Designing a nanobody against a KTSC domain-containing protein

How can one binder satisfy a surface where acidic side chains, arginines, aromatic rings and the hydrogen-bonding backbone of a strand lie close together? That is the problem posed by this site on a KTSC domain-containing protein from Burkholderiales. Every structure and outcome here is a computed prediction, untested by experiment.

Target sequence: MQASSAVTGPDASPISALPMQRHTVASSSLRSVGYDPSHQLLEVEFATGRVYRYEDVPQEAYDELLAADSLGRHFNARVRDRYPTEEVTPARSSRRRR

Starting nanobody: EVQLVESGGGLVQAGGSLRLFCAASGFTVSDYSMAWLRQAPGKRREWVALIFEDGRIDYAKSVKDRFTISRDNAKNTVSLQMNSLKPEDTAIYFCAKHDKFGYGSTFSWGQGTQVTVSS

Here is the predicted structure of the unmutated complex.
Amino acid sequence: MQASSAVTGPDASPISALPMQRHTVASSSLRSVGYDPSHQLLEVEFATGRVYRYEDVPQEAYDELLAADSLGRHFNARVRDRYPTEEVTPARSSRRRR
Amino acid sequence: EVQLVESGGGLVQAGGSLRLFCAASGFTVSDYSMAWLRQAPGKRREWVALIFEDGRIDYAKSVKDRFTISRDNAKNTVSLQMNSLKPEDTAIYFCAKHDKFGYGSTFSWGQGTQVTVSS
């Protein structure tokens, strides 16, 4: 079995499947976080405006992130390098606060 | 070409031990974070052990204190010593190379080696 960084298939694009609702978090590096337990997908919007999806993230890992004293530090230590990742291109909005 | 070949799997009774090996070619293992992941029947893939470029090591809670990841830079291999095995450890085990990008990583892994733990 070979793995790759690219997600392929009919719903593999940055707009695949269901949209994920995110909520704003108190962090200098993370802006918002969302989680889909049925697909075990974590989505993180960073302060840079970039959005990433993390695959195969168990509920326990998400719960630990939200309970952490520093979400950014916890993300870097326990999430960033643990799960297959794809970047999601955010939808354009000239009126949104950038 | 990057290749990862896992070996050392097999059938073992609960409480037993196995050592898995990962032979890497096409890259130097110490230049990358390397991991062992596993996929049990009907379950999604999960990471179990990581060794970072700088030598830091981390384990999933379910295997901590029972599994040990190690790296042999001279042989360009990564190993996983598995002790006190339980039926829940039954899975295909994969060795993975992490390529960091942005706020995440892409994974390359081999074909895997089957570990079956019988009661």

Residues are numbered sequentially along each chain, not by an antibody convention. The nanobody meets the target with its CDR2 and CDR3 loops and part of its framework. Each round makes one replacement in the baseline, the best nanobody so far, and carries it forward only if predicted binding improves.

Problem 1. Is F107E, in CDR3, a good idea or a bad idea for binding?

Solution. A bad idea; predicted binding drops. F107 rests against target Y83 and P84, while the glutamate variant cannot be placed reliably. A charged group is probably a poor partner for those two rings.

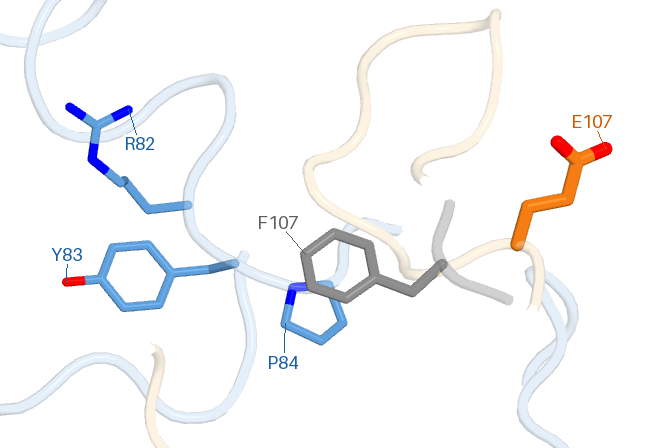
F107E overlaid on the baseline pose near target R82, Y83 and P84, with the old side chain gray, the new one orange and target residues blue. These views use one predicted model apiece and draw its polar contacts as dashes; only those that persist from model to model count as bonds in the text.

Problem 2. Claim: the T106S variant is a better binder than the baseline. Agree or disagree?

Solution. Disagree; it is predicted to be about equal. T106 in CDR3 has no lasting contact, and serine only grazes target T85. The lost methyl group seems to matter little, and T106 stays.

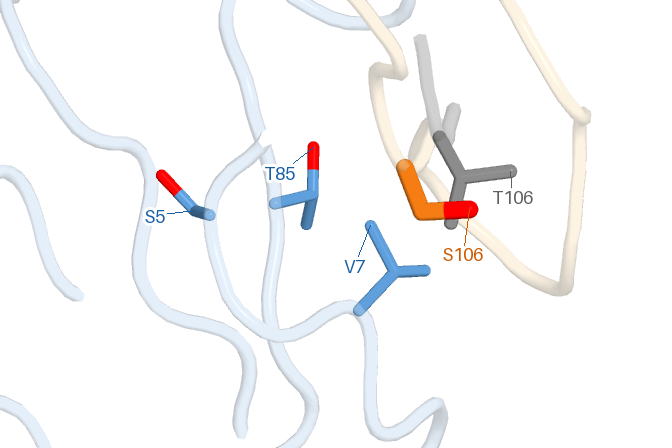
T106S with target S5, V7 and T85.

Problem 3. Will D58W, in CDR2, let the binder engage the target more strongly?

Solution. No, far less strongly in the model. D58 forms salt bridges with target R78 and R82, and also lies against R82. Tryptophan offers bulk without negative charge, and no dependable binding arrangement emerges.

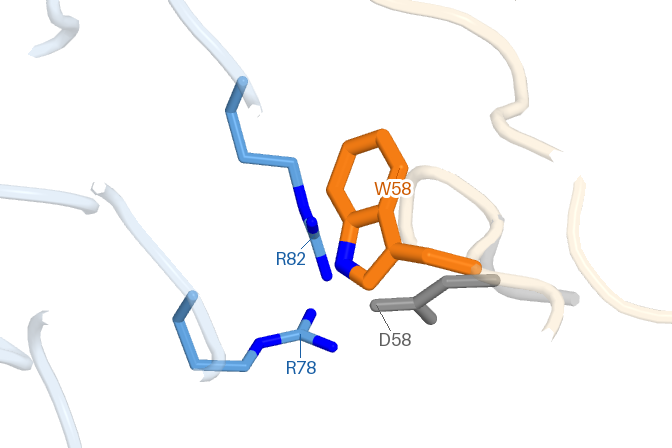
D58W overlaid on the baseline pose beside target R78 and R82.

Problem 4. Does D58S leave binding unchanged?

Solution. No, predicted binding goes down sharply, and the pose is uncertain. Serine is small and polar, but cannot form salt bridges with the target's arginines. Since small and large neutral residues both fail, the missing charge is the likely cause.

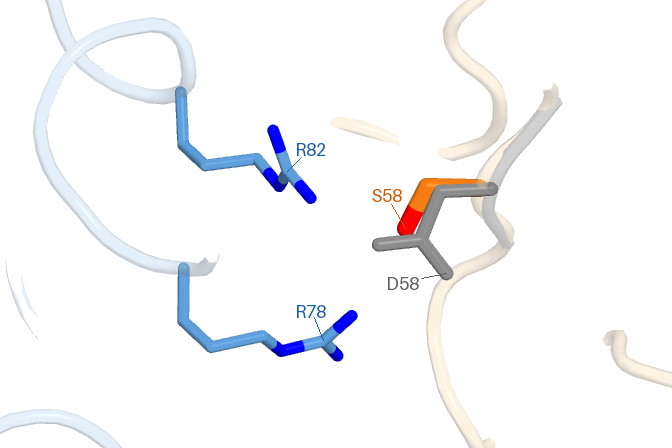
D58S superimposed on the baseline pose with target R78 and R82.

Problem 5. Consider F101A, in CDR3: good idea or bad idea?

Solution. Bad idea; computed affinity falls steeply. The F101 ring presses against target Y52 and T85. Alanine's methyl group presumably cannot cover that surface, and the variant finds no convincing fit.

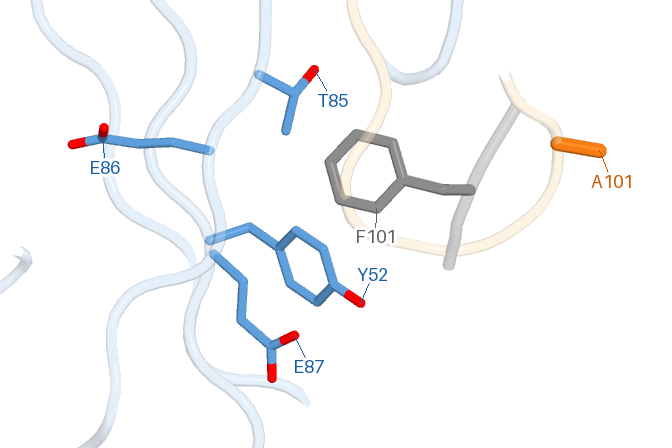
F101A laid onto the baseline pose near target Y52, T85, E86 and E87.

Problem 6. Claim: S108N, in CDR3, makes a better binder. Agree or disagree?

Solution. Disagree; modelled binding is about the same. Neither serine nor asparagine keeps in touch with the target here. Binder H98 gains packing against target D81, but without a net benefit, so S108 remains.

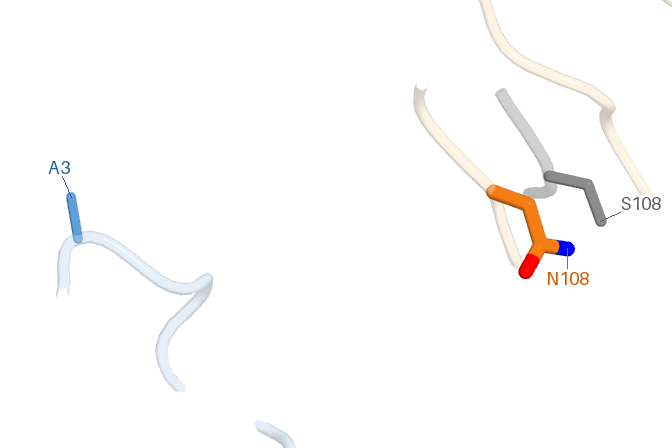
S108N with target A3.

Problem 7. Will K100H, in CDR3, make the nanobody hold the target more strongly?

Solution. No, it is predicted to bind less strongly. K100 only brushes target D81, and the histidine variant has no clear placement. So light a contact hardly explains the loss, though lysine's positive charge may attract D81 in a way that mostly neutral histidine cannot.

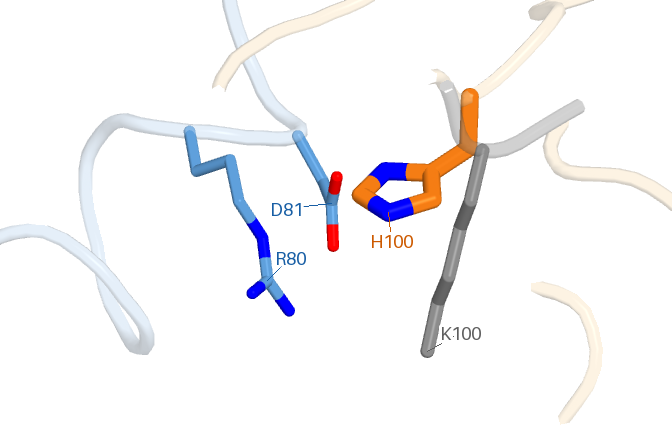
K100H beside target R80 and D81.

Problem 8. Does the binder replacement F52Y, in CDR2, leave binding unchanged?

Solution. No, expected binding goes down. Binder F52 makes only glancing contact with target D81 and R82. Adding a hydroxyl leaves the complex poorly defined, and the contacts do not show why.

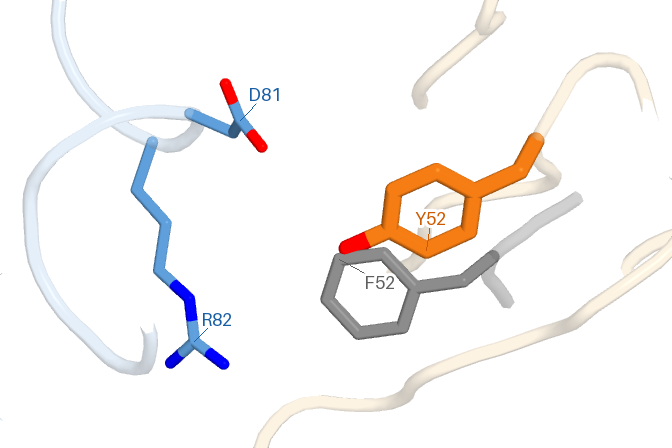
Binder F52Y near target D81 and R82.

Problem 9. How about F107N: good idea or bad idea?

Solution. Bad idea; modelled binding drops. Asparagine removes the ring that meets target Y83 and P84, and no trustworthy pose results. As this neutral residue loses ground just as glutamate does, lost nonpolar packing is a better explanation than charge alone.

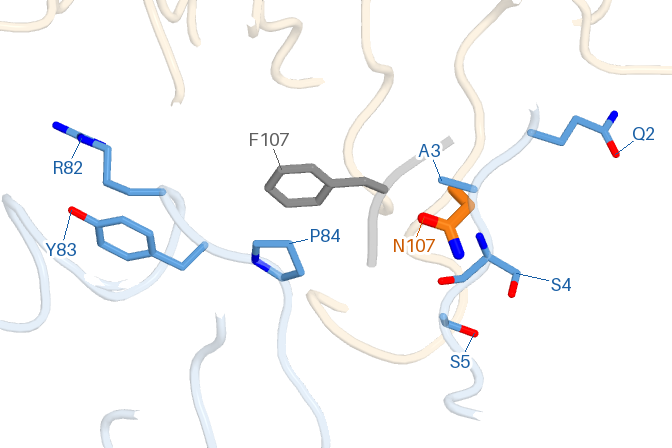
F107N overlaid on the baseline pose with target Q2 to S5 and R82 to P84.

Problem 10. Claim: the F101N variant binds better than the baseline. Agree or disagree?

Solution. Disagree; it is predicted to bind worse. Its position on the target is unresolved, but a small polar amide probably cannot reproduce the ring's packing against target Y52 and T85. The penalty is milder than with alanine.

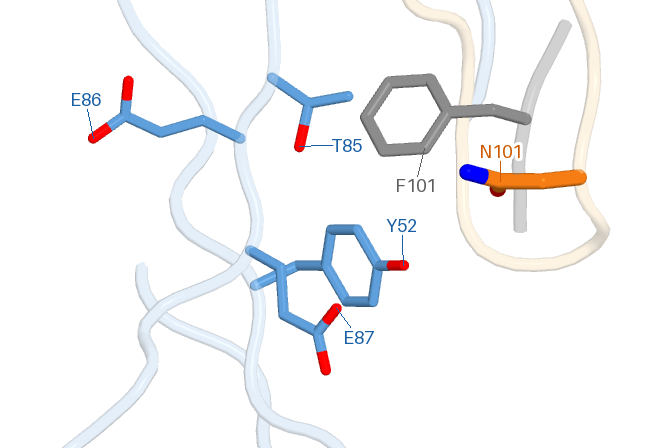
F101N with target Y52, T85, E86 and E87.

Problem 11. Will F101S let the binder engage more strongly?

Solution. No, much less strongly, according to the prediction. The variant has no settled pose. Serine is nearly as short as alanine, and its hydroxyl apparently does not make up for the ring lost beside target Y52 and T85.

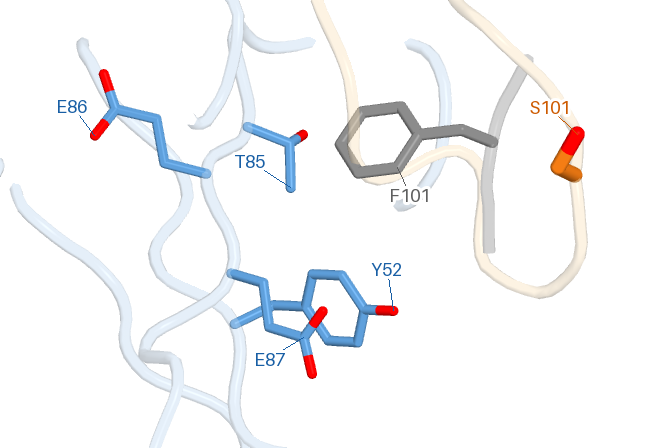
F101S near target Y52 and T85 to E87.

Problem 12. Does S105Y, in CDR3, leave binding as it is?

Solution. No, computed binding goes far down. S105 hydrogen-bonds to target D81, while its backbone pairs with target T85. With tyrosine, the model cannot seat the nanobody reliably. Backbone pairing draws chains close together, so there may be no room for a ring.

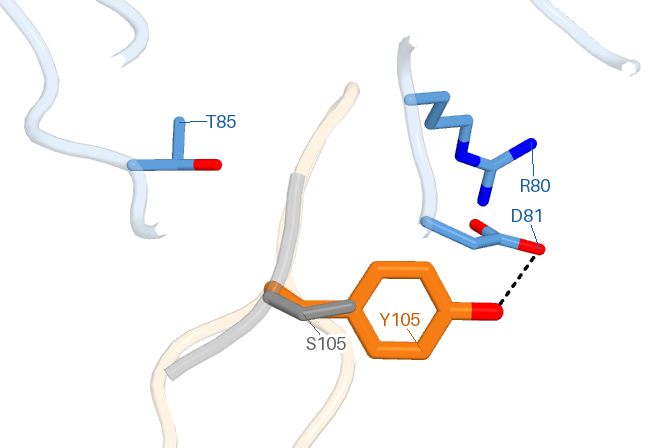
S105Y among target R80, D81 and T85.

Problem 13. Is Y103L, in CDR3, a good idea or a bad one?

Solution. A bad one; predicted affinity drops greatly. Y103 nestles among target F46, Y52 and F75, and its backbone hydrogen-bonds to target Y54. The leucine variant has no credible pose, suggesting that this aromatic cluster needs more than hydrophobicity, perhaps tyrosine's flat shape, reach or hydroxyl.

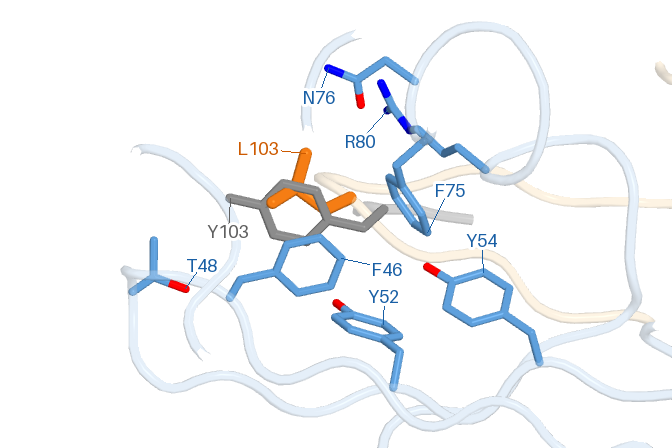
Y103L with target residues including F46, Y52, Y54 and F75.

Problem 14. Claim: S105E improves on the baseline. Agree or disagree?

Solution. Disagree; modelled binding is far worse. The hydrogen bonds to target D81 and T85 give way to an uncertain arrangement. Glutamate may repel D81, but neutral tyrosine fails too, so excess size is the simpler shared explanation.

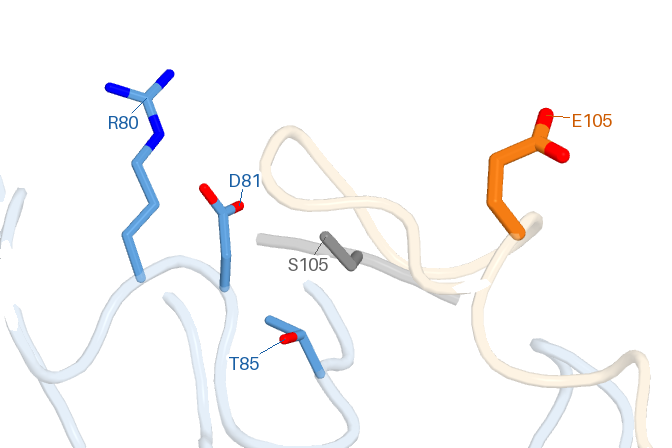
S105E laid onto the baseline pose with target R80, D81 and T85.

Problem 15. Will L50R, in CDR2, let the binder grip the target more strongly?

Solution. No, the predicted grip is far weaker. Binder L50 lies against target R82, whose long side chain offers nonpolar surface as well as charge. The variant cannot be positioned with confidence, plausibly because a second arginine brings both crowding and repulsion.

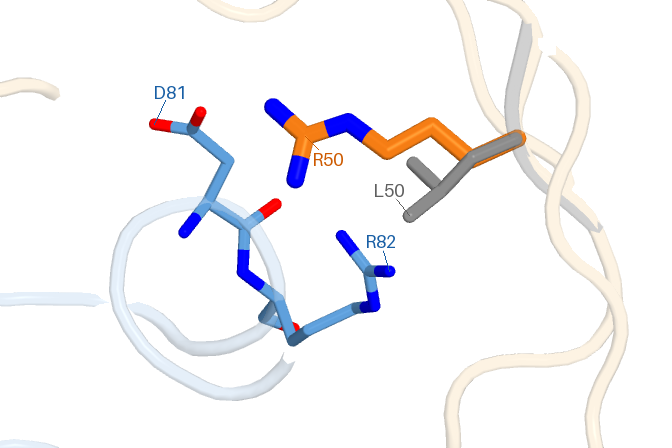
Binder L50R superimposed on the baseline pose near target D81 and R82.

Problem 16. Does F101D leave binding unchanged?

Solution. No, expected binding falls a long way, with no reliable pose. Like the other replacements here, aspartate gives up the ring that covers target Y52 and T85. Repulsion from nearby target E86 and E87 could explain why it fares worse than the similarly sized asparagine.

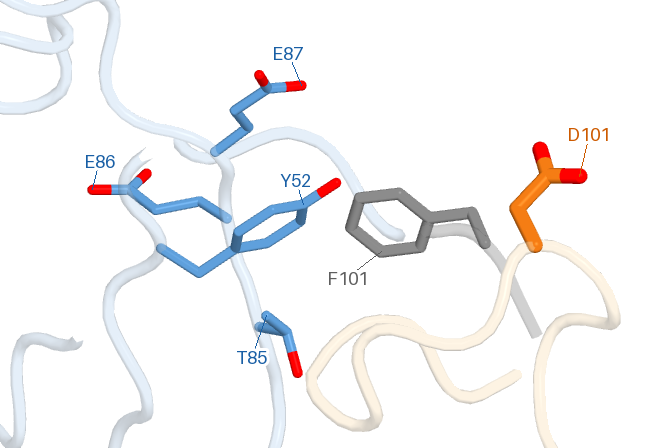
F101D overlaid on the baseline pose beside target Y52, T85, E86 and E87.

Problem 17. Consider G102E, in CDR3: good idea or bad idea?

Solution. Good idea; predicted affinity rises greatly, and G102E enters the baseline. Glycine's backbone hydrogen-bonds to target R80, whereas glutamate only skims that residue. The gains appear elsewhere: binder Y103 adds a hydrogen bond to target T48 and packing against target R50, and binder R45 adds a salt bridge with target E55. Glutamate's own contact does not account for the improvement. Replacing flexible glycine may favor a loop shape that seats other residues better.

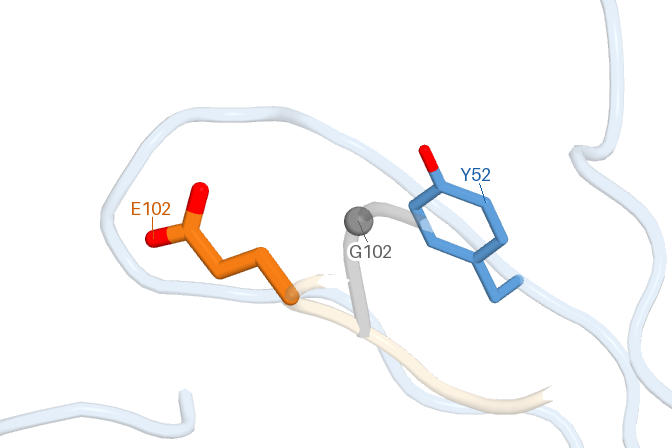
G102E with target Y52.

Problem 18. Claim: adding H98I, in CDR3, to the G102E baseline gives a better binder. Agree or disagree?

Solution. Agree; it is predicted to bind better, and H98I is kept. Histidine hydrogen-bonds to the backbone of target D81, which isoleucine touches only lightly. Meanwhile binder S105 gains a hydrogen bond to the backbone of target R80, and binder F107 gains packing against target R82. The branched, nonpolar side chain may help the loop settle, outweighing the lost bond.

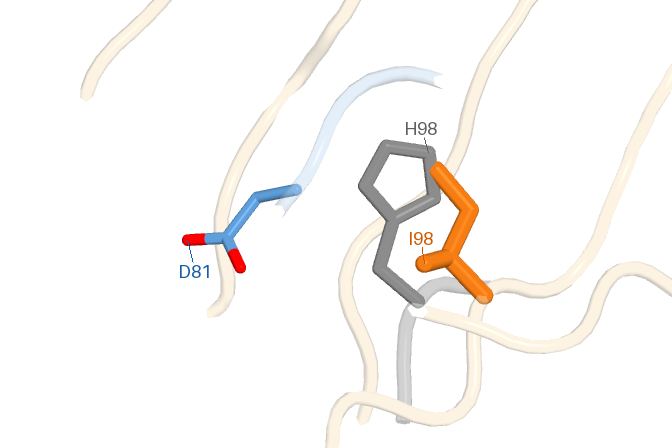
H98I beside target D81.

The best design of the series carries G102E and H98I. It is predicted to bind far better than the starting nanobody, with moderate confidence in the modelled interface.

Final nanobody: EVQLVESGGGLVQAGGSLRLFCAASGFTVSDYSMAWLRQAPGKRREWVALIFEDGRIDYAKSVKDRFTISRDNAKNTVSLQMNSLKPEDTAIYFCAKIDKFEYGSTFSWGQGTQVTVSS

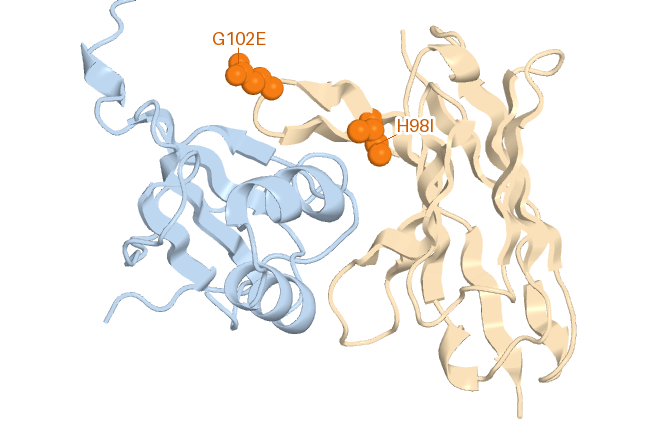
The final complex, with the target pale blue, the binder pale orange and the side chains introduced by H98I and G102E as orange spheres.

What does this target want from a binder? The predictions favor aromatic side chains along CDR3: F101 against target Y52 and T85, Y103 against target F46, R50 and Y52, and F107 against target R82, Y83 and P84. They also favor a small residue, serine, at binder position 105, where the backbone pairs with target T85. Glutamate at 102 and isoleucine at 98, the latter tried only alongside the former, seem to help indirectly through the contacts of other residues.

In CDR2, the predictions favor a negative charge at 58, facing target R78 and R82, and nonpolar leucine at 50 against target R82. The framework contributes to the final model too, although no round varies it: R45 pairs with target E55 and D56, R44 meets target S38 to Q40, and W47 and W109 together cover target R82 to P84.

The predictions argue against trading the CDR3 aromatic rings for smaller or polar side chains, enlarging S105, removing the charge of D58 or putting arginine at binder position 50. They also favor keeping binder F52 and K100 over tyrosine and histidine, respectively, so a light contact should not be taken as a sign that a position is free to change.